Scientist: This site on a Pseudomonas response regulator mixes leucines, prolines and aromatic rings with polar side chains and a strand's backbone. How does a binder cover the greasy parts without stranding polar groups away from water? We start from an 80-residue minibinder.

Target: MSINEAIPPKLILYSQSPGLLLQYWASLNALGIYNVTPCAIWATLMQCPPSADRYDLLLYDHSGVDECLSDVLPRLAERRVARQIIVLTHIDPAPRHRLLAWAMDKGIALLDVANPPMDSKTLLGLLEKWGTGRQQSLSRSG

Starting binder: MSFREALKNFRRFILELIENGDEEGAEESFEVFQKYYPEPFPPFDFSSFSNPEEIYKEFDAYFDENEEEIDKRAEEQEKQ

Co-folded model of the target and the binder:
């Protein structure tokens, strides 16, 4: 879905699994979304460009990571990797709800939490949700 | 942004993996890439080179050598 601006959104994908990462990358390209940076190296993710070149959205795959999301998400927010974060992790509904509520309480821009692997329908739905929120913000700040 | 820009991001991604010594990750990533975009990208054999610097140099050149076909494929993809 095209956003009402001439400047396309800037996305970054992070996963420790390069193969899985590129499945998401290819899914986004199939939806016509090409301004997407794949990243498989944590150190590189933490050294993302200064805030002027900040990503609009980080799709963060937490699969197989030995660290708690409650420790990872504040560091992503502090480093200002992206304006909004979507987390991919295996999570049941109740812990998912608590994580979203916790992030809101901490002021962390966590847009959603979804189970991997993400199919194209789910990915499109998340992008539509993000696009709607971005449009409303742009309208209001005008 | 065009599909050509997505391919430049892919190129940088693979080269970064090689530079950081993750040749296996680079090979896996390229295999996944070719699963989605098998034409006109000829195979690249990561194991045919003796060290990461050689792999980096040869993979970087691979994209330069295939630039015209990559550009044509990107244009065809955008028309669909």
């Amino acid at each position: 879905m095209s956003i009402n601006e001439a400047i396309p959104p800037k996305l970054i994908l992070y996963s420790q699994s390069p193969g899985l990462l590129l499945q998401y990358w290819a899914s986004l390209n199939a939806l016509g979304i090409y301004n997407v940076t794949p990243c498989a190296i944590w150190a590189t993710l933490m050294q993302c460009p200064p805030s002027a070149d900040r990503y609009d959205l980080l799709l963060y795959d937490h699969s197989g990571v030995d660290e708690c999301l409650s420790d990872v998400l504040p560091r992503l927010a502090e480093r200002r990797v992206a304006r909004q974060i979507i987390v991919l992790t295996h999570i049941d509904p109740a812990p998912r709800h608590r994580l979203l509520a916790w992030a809101m309480d901490k002021g962390i821009a966590l847009l959603d939490v979804a189970n991997p692997p993400m199919d194209s329908k789910t990915l499109l739905g998340l992008l539509e949700k993000w696009g709607t929120g971005r449009q409303q913000s742009l309208s209001r700040s005008g | 942004m065009s599909f050509r820009e997505a391919l430049k991001n892919f190129r940088r991604f693979i080269l970064e993996l090689i530079e950081n010594g993750d040749e296996e990750g680079a090979e896996e990533s390229f295999e996944v890439f070719q699963k989605y975009y098998p034409e006109p990208f000829p195979p690249f054999d990561f194991s045919s080179f003796s060290n990461p610097e050689e792999i980096y140099k040869e993979f970087d050149a691979y994209f330069d050598e295939n630039e015209e076909e990559i550009d044509k494929r990107a244009e065809e993809q955008e028309k669909q």

Colleague: The starting design uses two helices. The first runs past the target's Trp25, Tyr34 and the strand from Val36 to Cys39, and reaches Ile41. The second lies against the target helix bearing Leu22, Gln23 and Ala26. All structures and binding effects here come from computation rather than measurement. Each trial mutates the template, meaning the best design so far, and is compared with it.

Scientist: What does Y36K do, in the binder's second helix?

Colleague: It makes the design less likely to bind, by the model. Tyr36 lies against the target's Gln23 and Ala26, and with lysine there is no reliable placement for the binder. Losing the ring's broad surface may matter in this template, which keeps its tyrosine.

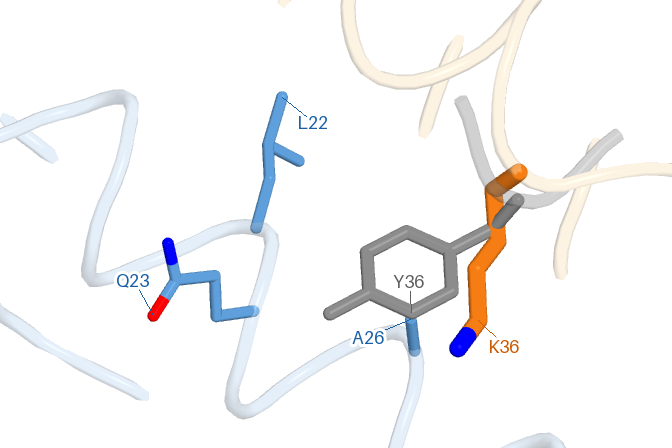
Y36K near the target's Leu22, Gln23 and Ala26, with the old side chain gray, the new one orange and target residues blue. The close-ups each come from a single predicted structure, whose polar contacts are dashed; the text goes by what most predictions agree on, which may be fewer bonds.

Scientist: And S29Q, in the same helix?

Colleague: Binding becomes less likely, by the model. The binder's small Ser29 sits against the target's Leu22, and the glutamine variant cannot be positioned with confidence. A longer polar side chain probably crowds that hydrophobic spot. Serine stays.

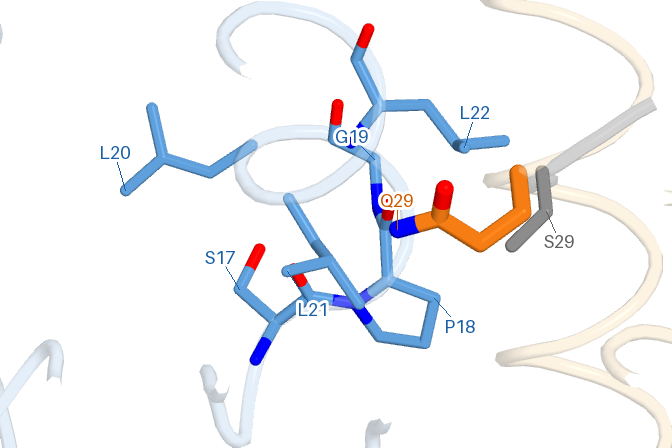
S29Q laid onto the earlier design's pose, near the target's Pro18, Gly19 and Leu22.

Scientist: What about N9H, in the first helix?

Colleague: That design is more likely to bind, by the model. Asn9 hydrogen-bonds to the backbone of the target's Val36 and rests on Val36 and Thr37. His9 instead hydrogen-bonds to Asn35 and Thr37, while lying against Asn35 and Val36. Its ring has nitrogens that can donate or accept hydrogen bonds, which plausibly suits this polar stretch. His9 joins the template.

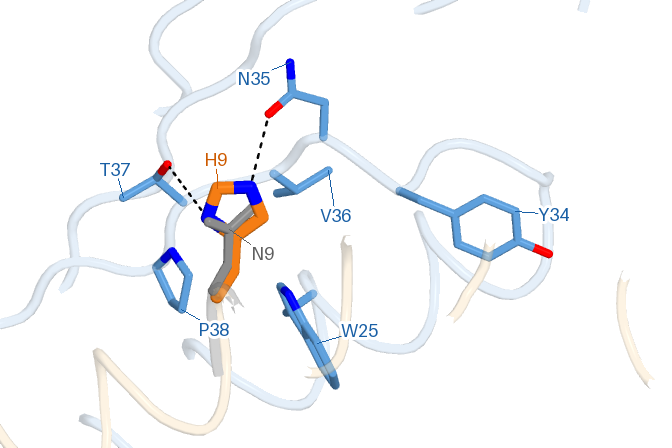
N9H beside the target's Asn35, Val36 and Thr37.

Scientist: How does N20H+Y36K fare?

Colleague: The model rates the pair more likely to bind. His20, in the binder's first helix, touches the target's Ile41 as Asn20 does, and Lys36 takes over the tyrosine's contacts with Gln23 and Ala26. The partners are unchanged, so contacts alone don't explain the gain. Both mutations are carried forward.

Scientist: Even though Y36K alone is a setback?

Colleague: Yes, but that comparison lacks both His9 and His20. The histidines may hold the binder well enough to tolerate lysine, or lysine may help in this setting. Neither new mutation can be credited separately.

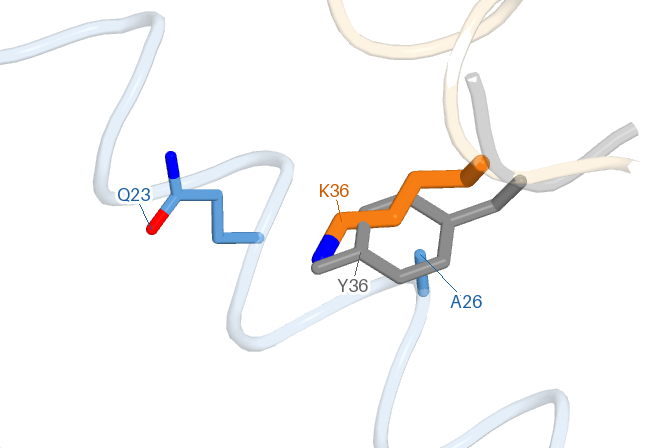
Y36K against the target's Gln23 and Ala26.

Scientist: What comes of E5I+L17M, both in the first helix?

Colleague: A design far less likely to bind, by the model. Glu5 only grazes the target's Tyr34, whereas Ile5 settles against Tyr34 and Asn35. Meanwhile, Leu17's contact with the target's Ile41 gives way to a faint touch of Met17 on Pro18. The lost hydrophobic packing may outweigh the new contact, though either mutation could be responsible. Neither is kept.

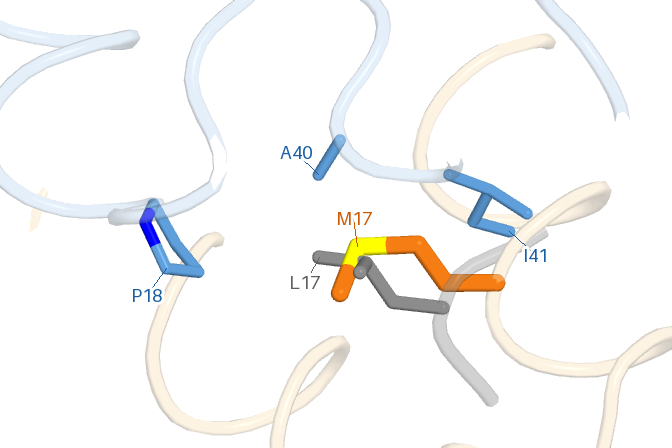
L17M near the target's Pro18, Ala40 and Ile41.

Scientist: Suppose the mutations are H9N+E78K?

Colleague: Then the model finds binding much less likely, and offers no trustworthy complex. The reversion removes the histidine that hydrogen-bonds to the target's Asn35 and Thr37, while E78K reverses a third-helix charge that scarcely reaches the target's Tyr34. The earlier gain from N9H makes losing histidine a reasonable suspect, but the charge change may contribute. The template stands.

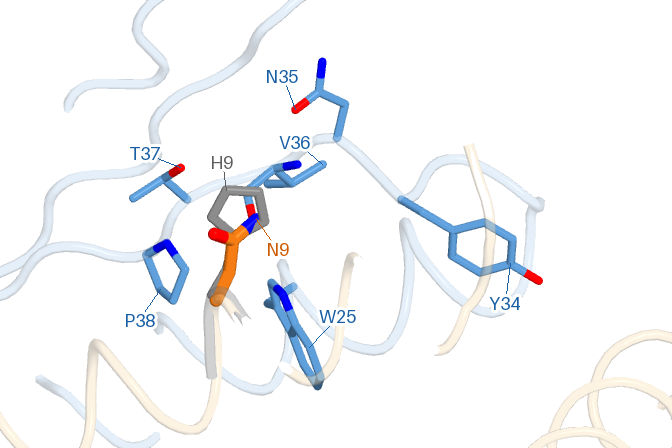
H9N beside the target's Asn35, Val36 and Thr37.

Scientist: And H9Y+D22N?

Colleague: This pair is far less likely to bind, by the model, and its position on the target is uncertain. Tyrosine is longer than the binder's His9 and lacks its ring nitrogens, so it may not reproduce the bonds to the target's Asn35 and Thr37. D22N also removes a charge from a binder loop that just brushes the target's Pro18, which leaves the cause open. Both are dropped.

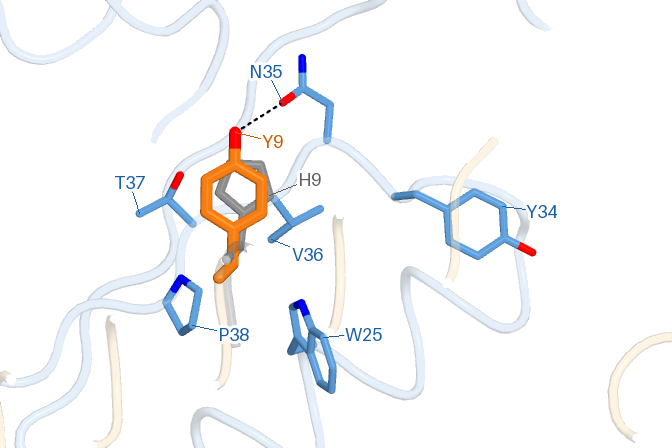
H9Y beside the target's Asn35, Val36 and Thr37.

Scientist: What happens with E16D, in the first helix?

Colleague: The design is about as likely to bind as before, by the model. Glu16 hardly touches the target's Ile41 and Thr44, while the shorter Asp16 rests on Thr44 and hydrogen-bonds to it. A bond at the edge of an interface may simply replace one to water, for little net gain. The template retains Glu16.

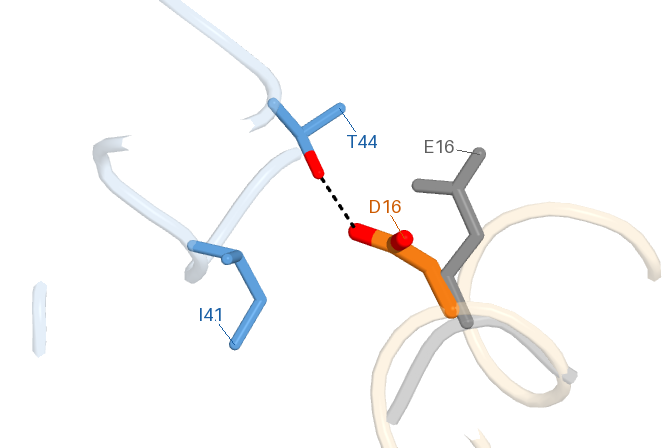
E16D near the target's Ile41 and Thr44.

Scientist: And its neighbour, with L17P?

Colleague: The modelled likelihood of binding falls steeply. The leucine that covers the target's Ile41 is gone, and no dependable arrangement emerges. Proline also lacks the backbone hydrogen a helix uses for bonding, so it could distort the binder as well as removing a contact. Leu17 remains.

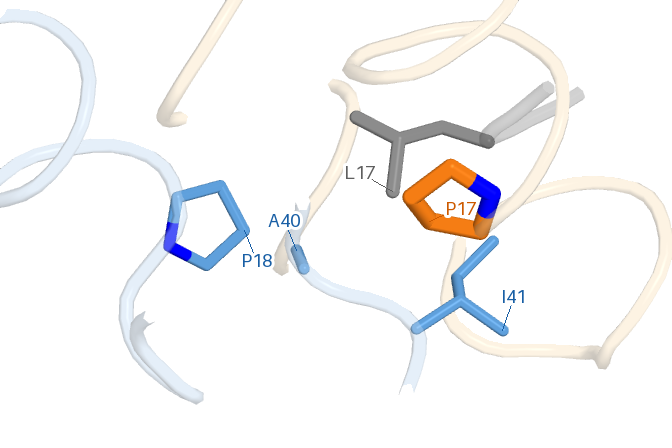
L17P laid onto the earlier design's pose, near the target's Pro18, Ala40 and Ile41.

Scientist: How about S2N+I55L?

Colleague: Much less likely to bind, by the model, with no convincing docked position. Ser2, in the binder's opening loop, only skims the target's Tyr34, and Ile55, in the third helix, has no lasting contact with the target. Contacts don't account for this result, although an effect on the binder's own fold is possible. Neither mutation is adopted.

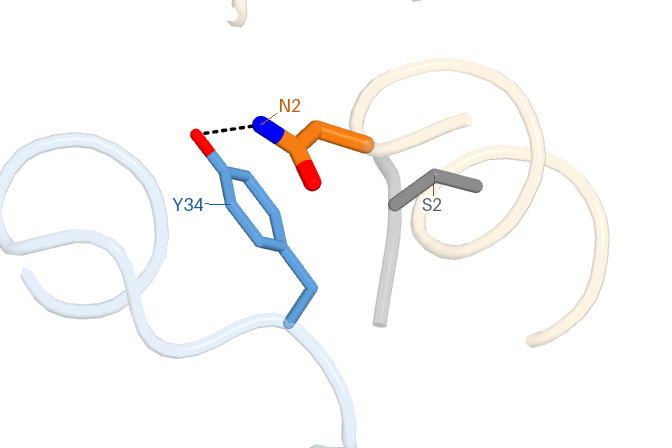
S2N near the target's Tyr34.

Scientist: What does S2R+L7N give?

Colleague: The model judges it far less likely to bind and cannot place it securely. The binder's Ser2 and Leu7 make only glancing contact, with the target's Tyr34 and Trp25 respectively. Serine can cap the start of a helix, and leucine favors helices more than asparagine does, so either change might unsettle the first helix. The template is unchanged.

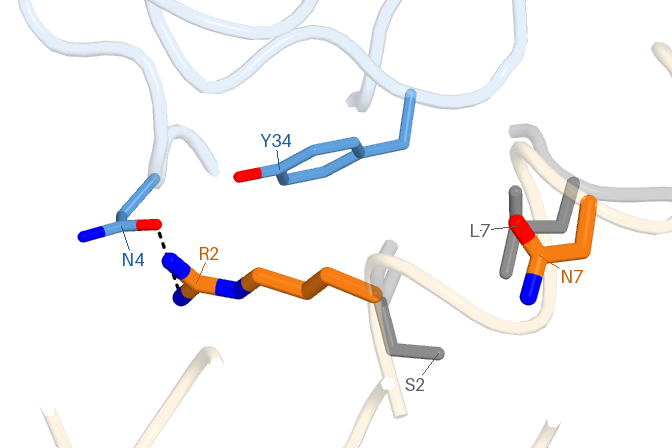
S2R+L7N with the target's Asn4 and Tyr34.

Scientist: And F13Y+V32S, one in each of the two contacting helices?

Colleague: Binding is much less likely, by the model. The binder's Phe13 nestles among the target's Pro18, Leu21, Leu22, Pro38, Cys39 and Ala40, and its Val32 also leans on Leu22. Both mutations bring a hydroxyl to largely nonpolar surroundings, and the variant has no well-defined binding position. Burying an unpaired hydroxyl is costly, which could apply at either place. Phe13 and Val32 stay.

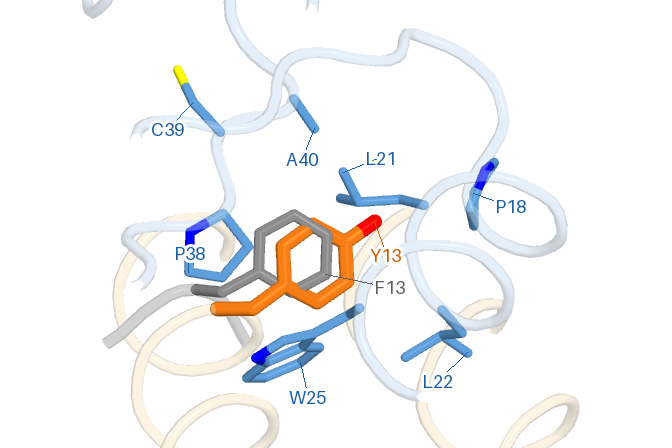
F13Y among the target's Pro18, Leu21, Leu22, Pro38, Cys39 and Ala40.

Scientist: What is the result of E5Q+L17V?

Colleague: By the model, the design is far less likely to bind, and how it would dock is unclear. E5Q neutralizes a side chain that makes slight contact with the target's Tyr34. Valine is shorter than Leu17 and less comfortable in a helix, so it may fall short of the target's Ile41. That fits the other replacements of Leu17, but this trial doesn't isolate it. Both mutations are set aside.

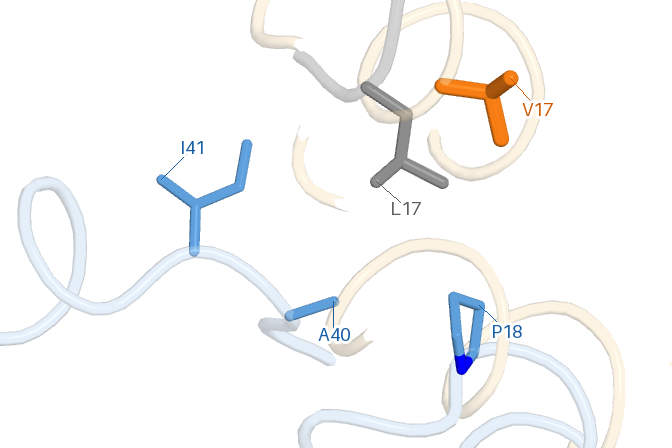
L17V laid onto the earlier design's pose, near the target's Pro18, Ala40 and Ile41.

Scientist: And E16Y+H20N?

Colleague: It comes out much less likely to bind, by the model, without a credible complex. A bulky ring replaces Glu16 near the target's Ile41 and Thr44, and the binder loses the histidine resting on Ile41. Crowding, lost packing or both could be involved, so this doesn't establish His20's value by itself. The template holds.

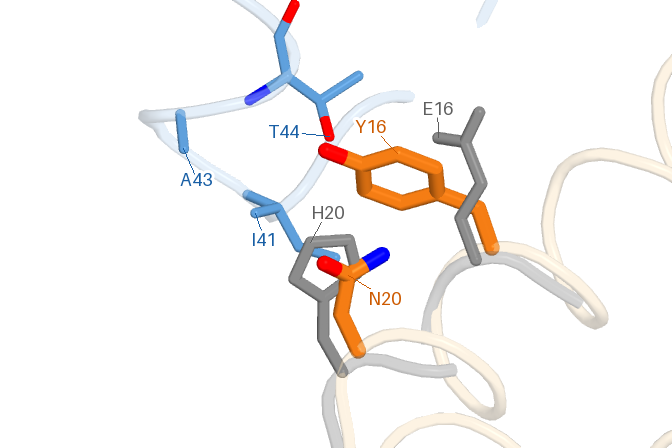
E16Y+H20N laid onto the earlier design's pose, near the target's Ile41, Ala43 and Thr44.

Scientist: What about Y37F, in the loop after the second helix?

Colleague: Removing that hydroxyl leaves the design far less likely to bind, by the model. In this template, Tyr37 lightly touches the target's Trp25 and Asn29, whereas Phe37 makes no consistent contact. The binder's His9 also stops packing against the target's Asn35. The hydroxyl may help position the binder, though such small contact changes don't fully explain the drop. Tyr37 is retained.

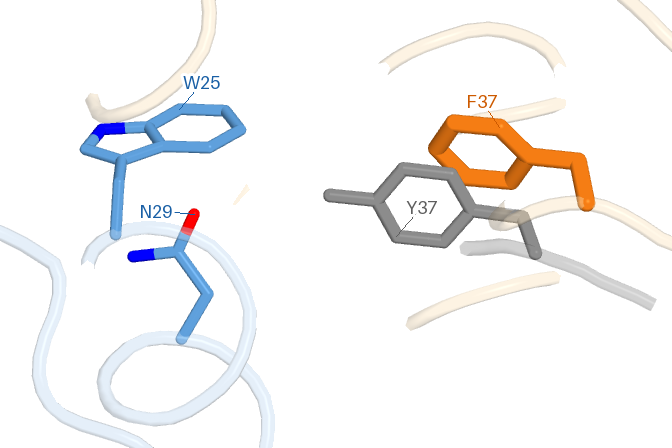
Y37F near the target's Trp25 and Asn29.

Scientist: How does M1F+F3V turn out?

Colleague: The model makes it much less likely to bind, with no settled placement. The binder's Met1 lies on the target's Tyr34 and Asn35, and its Phe3 on Asn29 and Tyr34. Trading a flexible chain for a rigid ring, and a ring for a short branched group, may spoil the fit around Tyr34. Their effects can't be separated, and neither is carried forward.

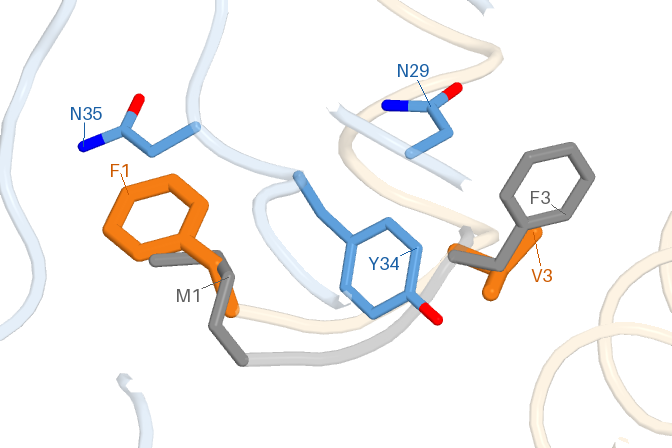
M1F+F3V around the target's Asn29, Tyr34 and Asn35.

Scientist: And F10M+S29A?

Colleague: That design is far more likely to bind, by the model. The binder's Phe10 touches the target's Leu22 and Trp25, while Met10 keeps only Trp25. Ala29 retains the serine's contact with Leu22 and adds the target's Pro18. Elsewhere, the binder's Ala6 gains a backbone hydrogen bond to Trp25, and its Glu28 and Val32 gain contact with the target's Gly19 and Gln23 respectively.

A flexible methionine and a small, nonpolar alanine may let both helices seat more closely, which would also fit the poorer result with glutamine at position 29. The credit belongs to the pair, and both enter the template.

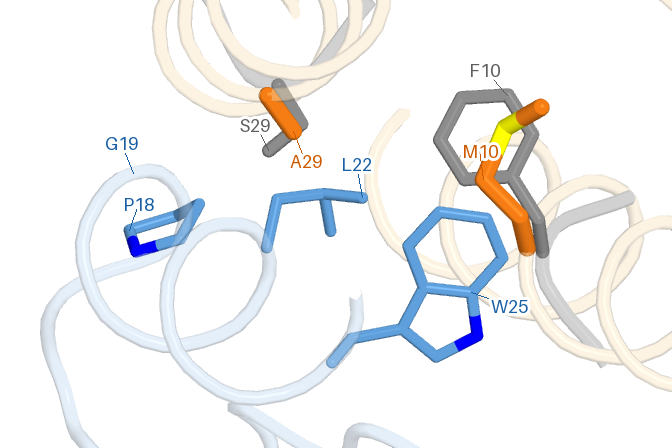
F10M+S29A with the target's Pro18, Gly19, Leu22 and Trp25.

Scientist: What does L7M do, in the first helix?

Colleague: It makes binding far less likely, by the model. Leu7 merely grazes the target's Trp25, and Met7 has no persistent target contact. The binder's Lys36 picks up the target's Trp25 and Asn29, but Met1 loses its hold on the target's Tyr34 and Asn35, and Ala6 loses its hydrogen bond to Trp25. This suggests that leucine helps position the start of the helix. It stays.

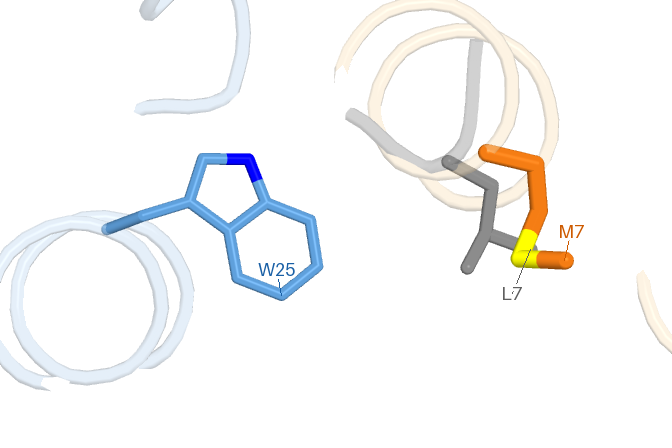
L7M near the target's Trp25.

Scientist: Which design is best overall?

Colleague: The one carrying N9H+F10M+N20H+S29A+Y36K. By the model, it is far more likely to bind than the starting design, and its interface is predicted with confidence.

Final binder: MSFREALKHMRRFILELIEHGDEEGAEEAFEVFQKKYPEPFPPFDFSSFSNPEEIYKEFDAYFDENEEEIDKRAEEQEKQ

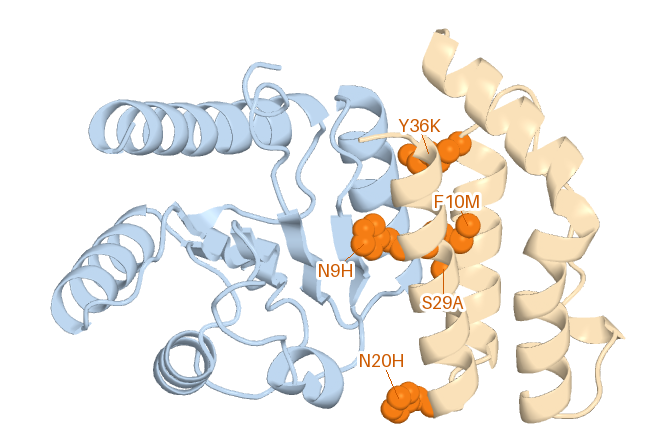
The whole final complex, with the target pale blue, the binder pale orange and side chains that differ from the start as orange spheres.

Scientist: So what does this target want from a binder?

Colleague: The predictions favor a closely fitted nonpolar center. The binder's Phe13 fills the hollow around the target's Leu21, Leu22 and Pro38, while Met10 and Phe33 meet Trp25. Small Ala29 and hydrophobic Val32 cover the target's Leu22, and Leu17 ends up against its Pro18.

Around that center, they favor histidine at binder position 9, hydrogen-bonding to the target's Asn35 and Thr37, with Met1, Phe3 and Ala6 gathered around the target's Tyr34. The binder's His20, on the target's Ile41, and Lys36, on Gln23 and Ala26, are supported only as a pair, as are Met10 and Ala29.

The predictions argue against a long polar side chain at binder position 29, against replacing Leu17, especially with proline, and, less directly, against adding hydroxyls at positions 13 and 32. They also favor keeping the binder's Leu7 and Tyr37, which touch the target very little yet are costly to replace even with close chemical relatives.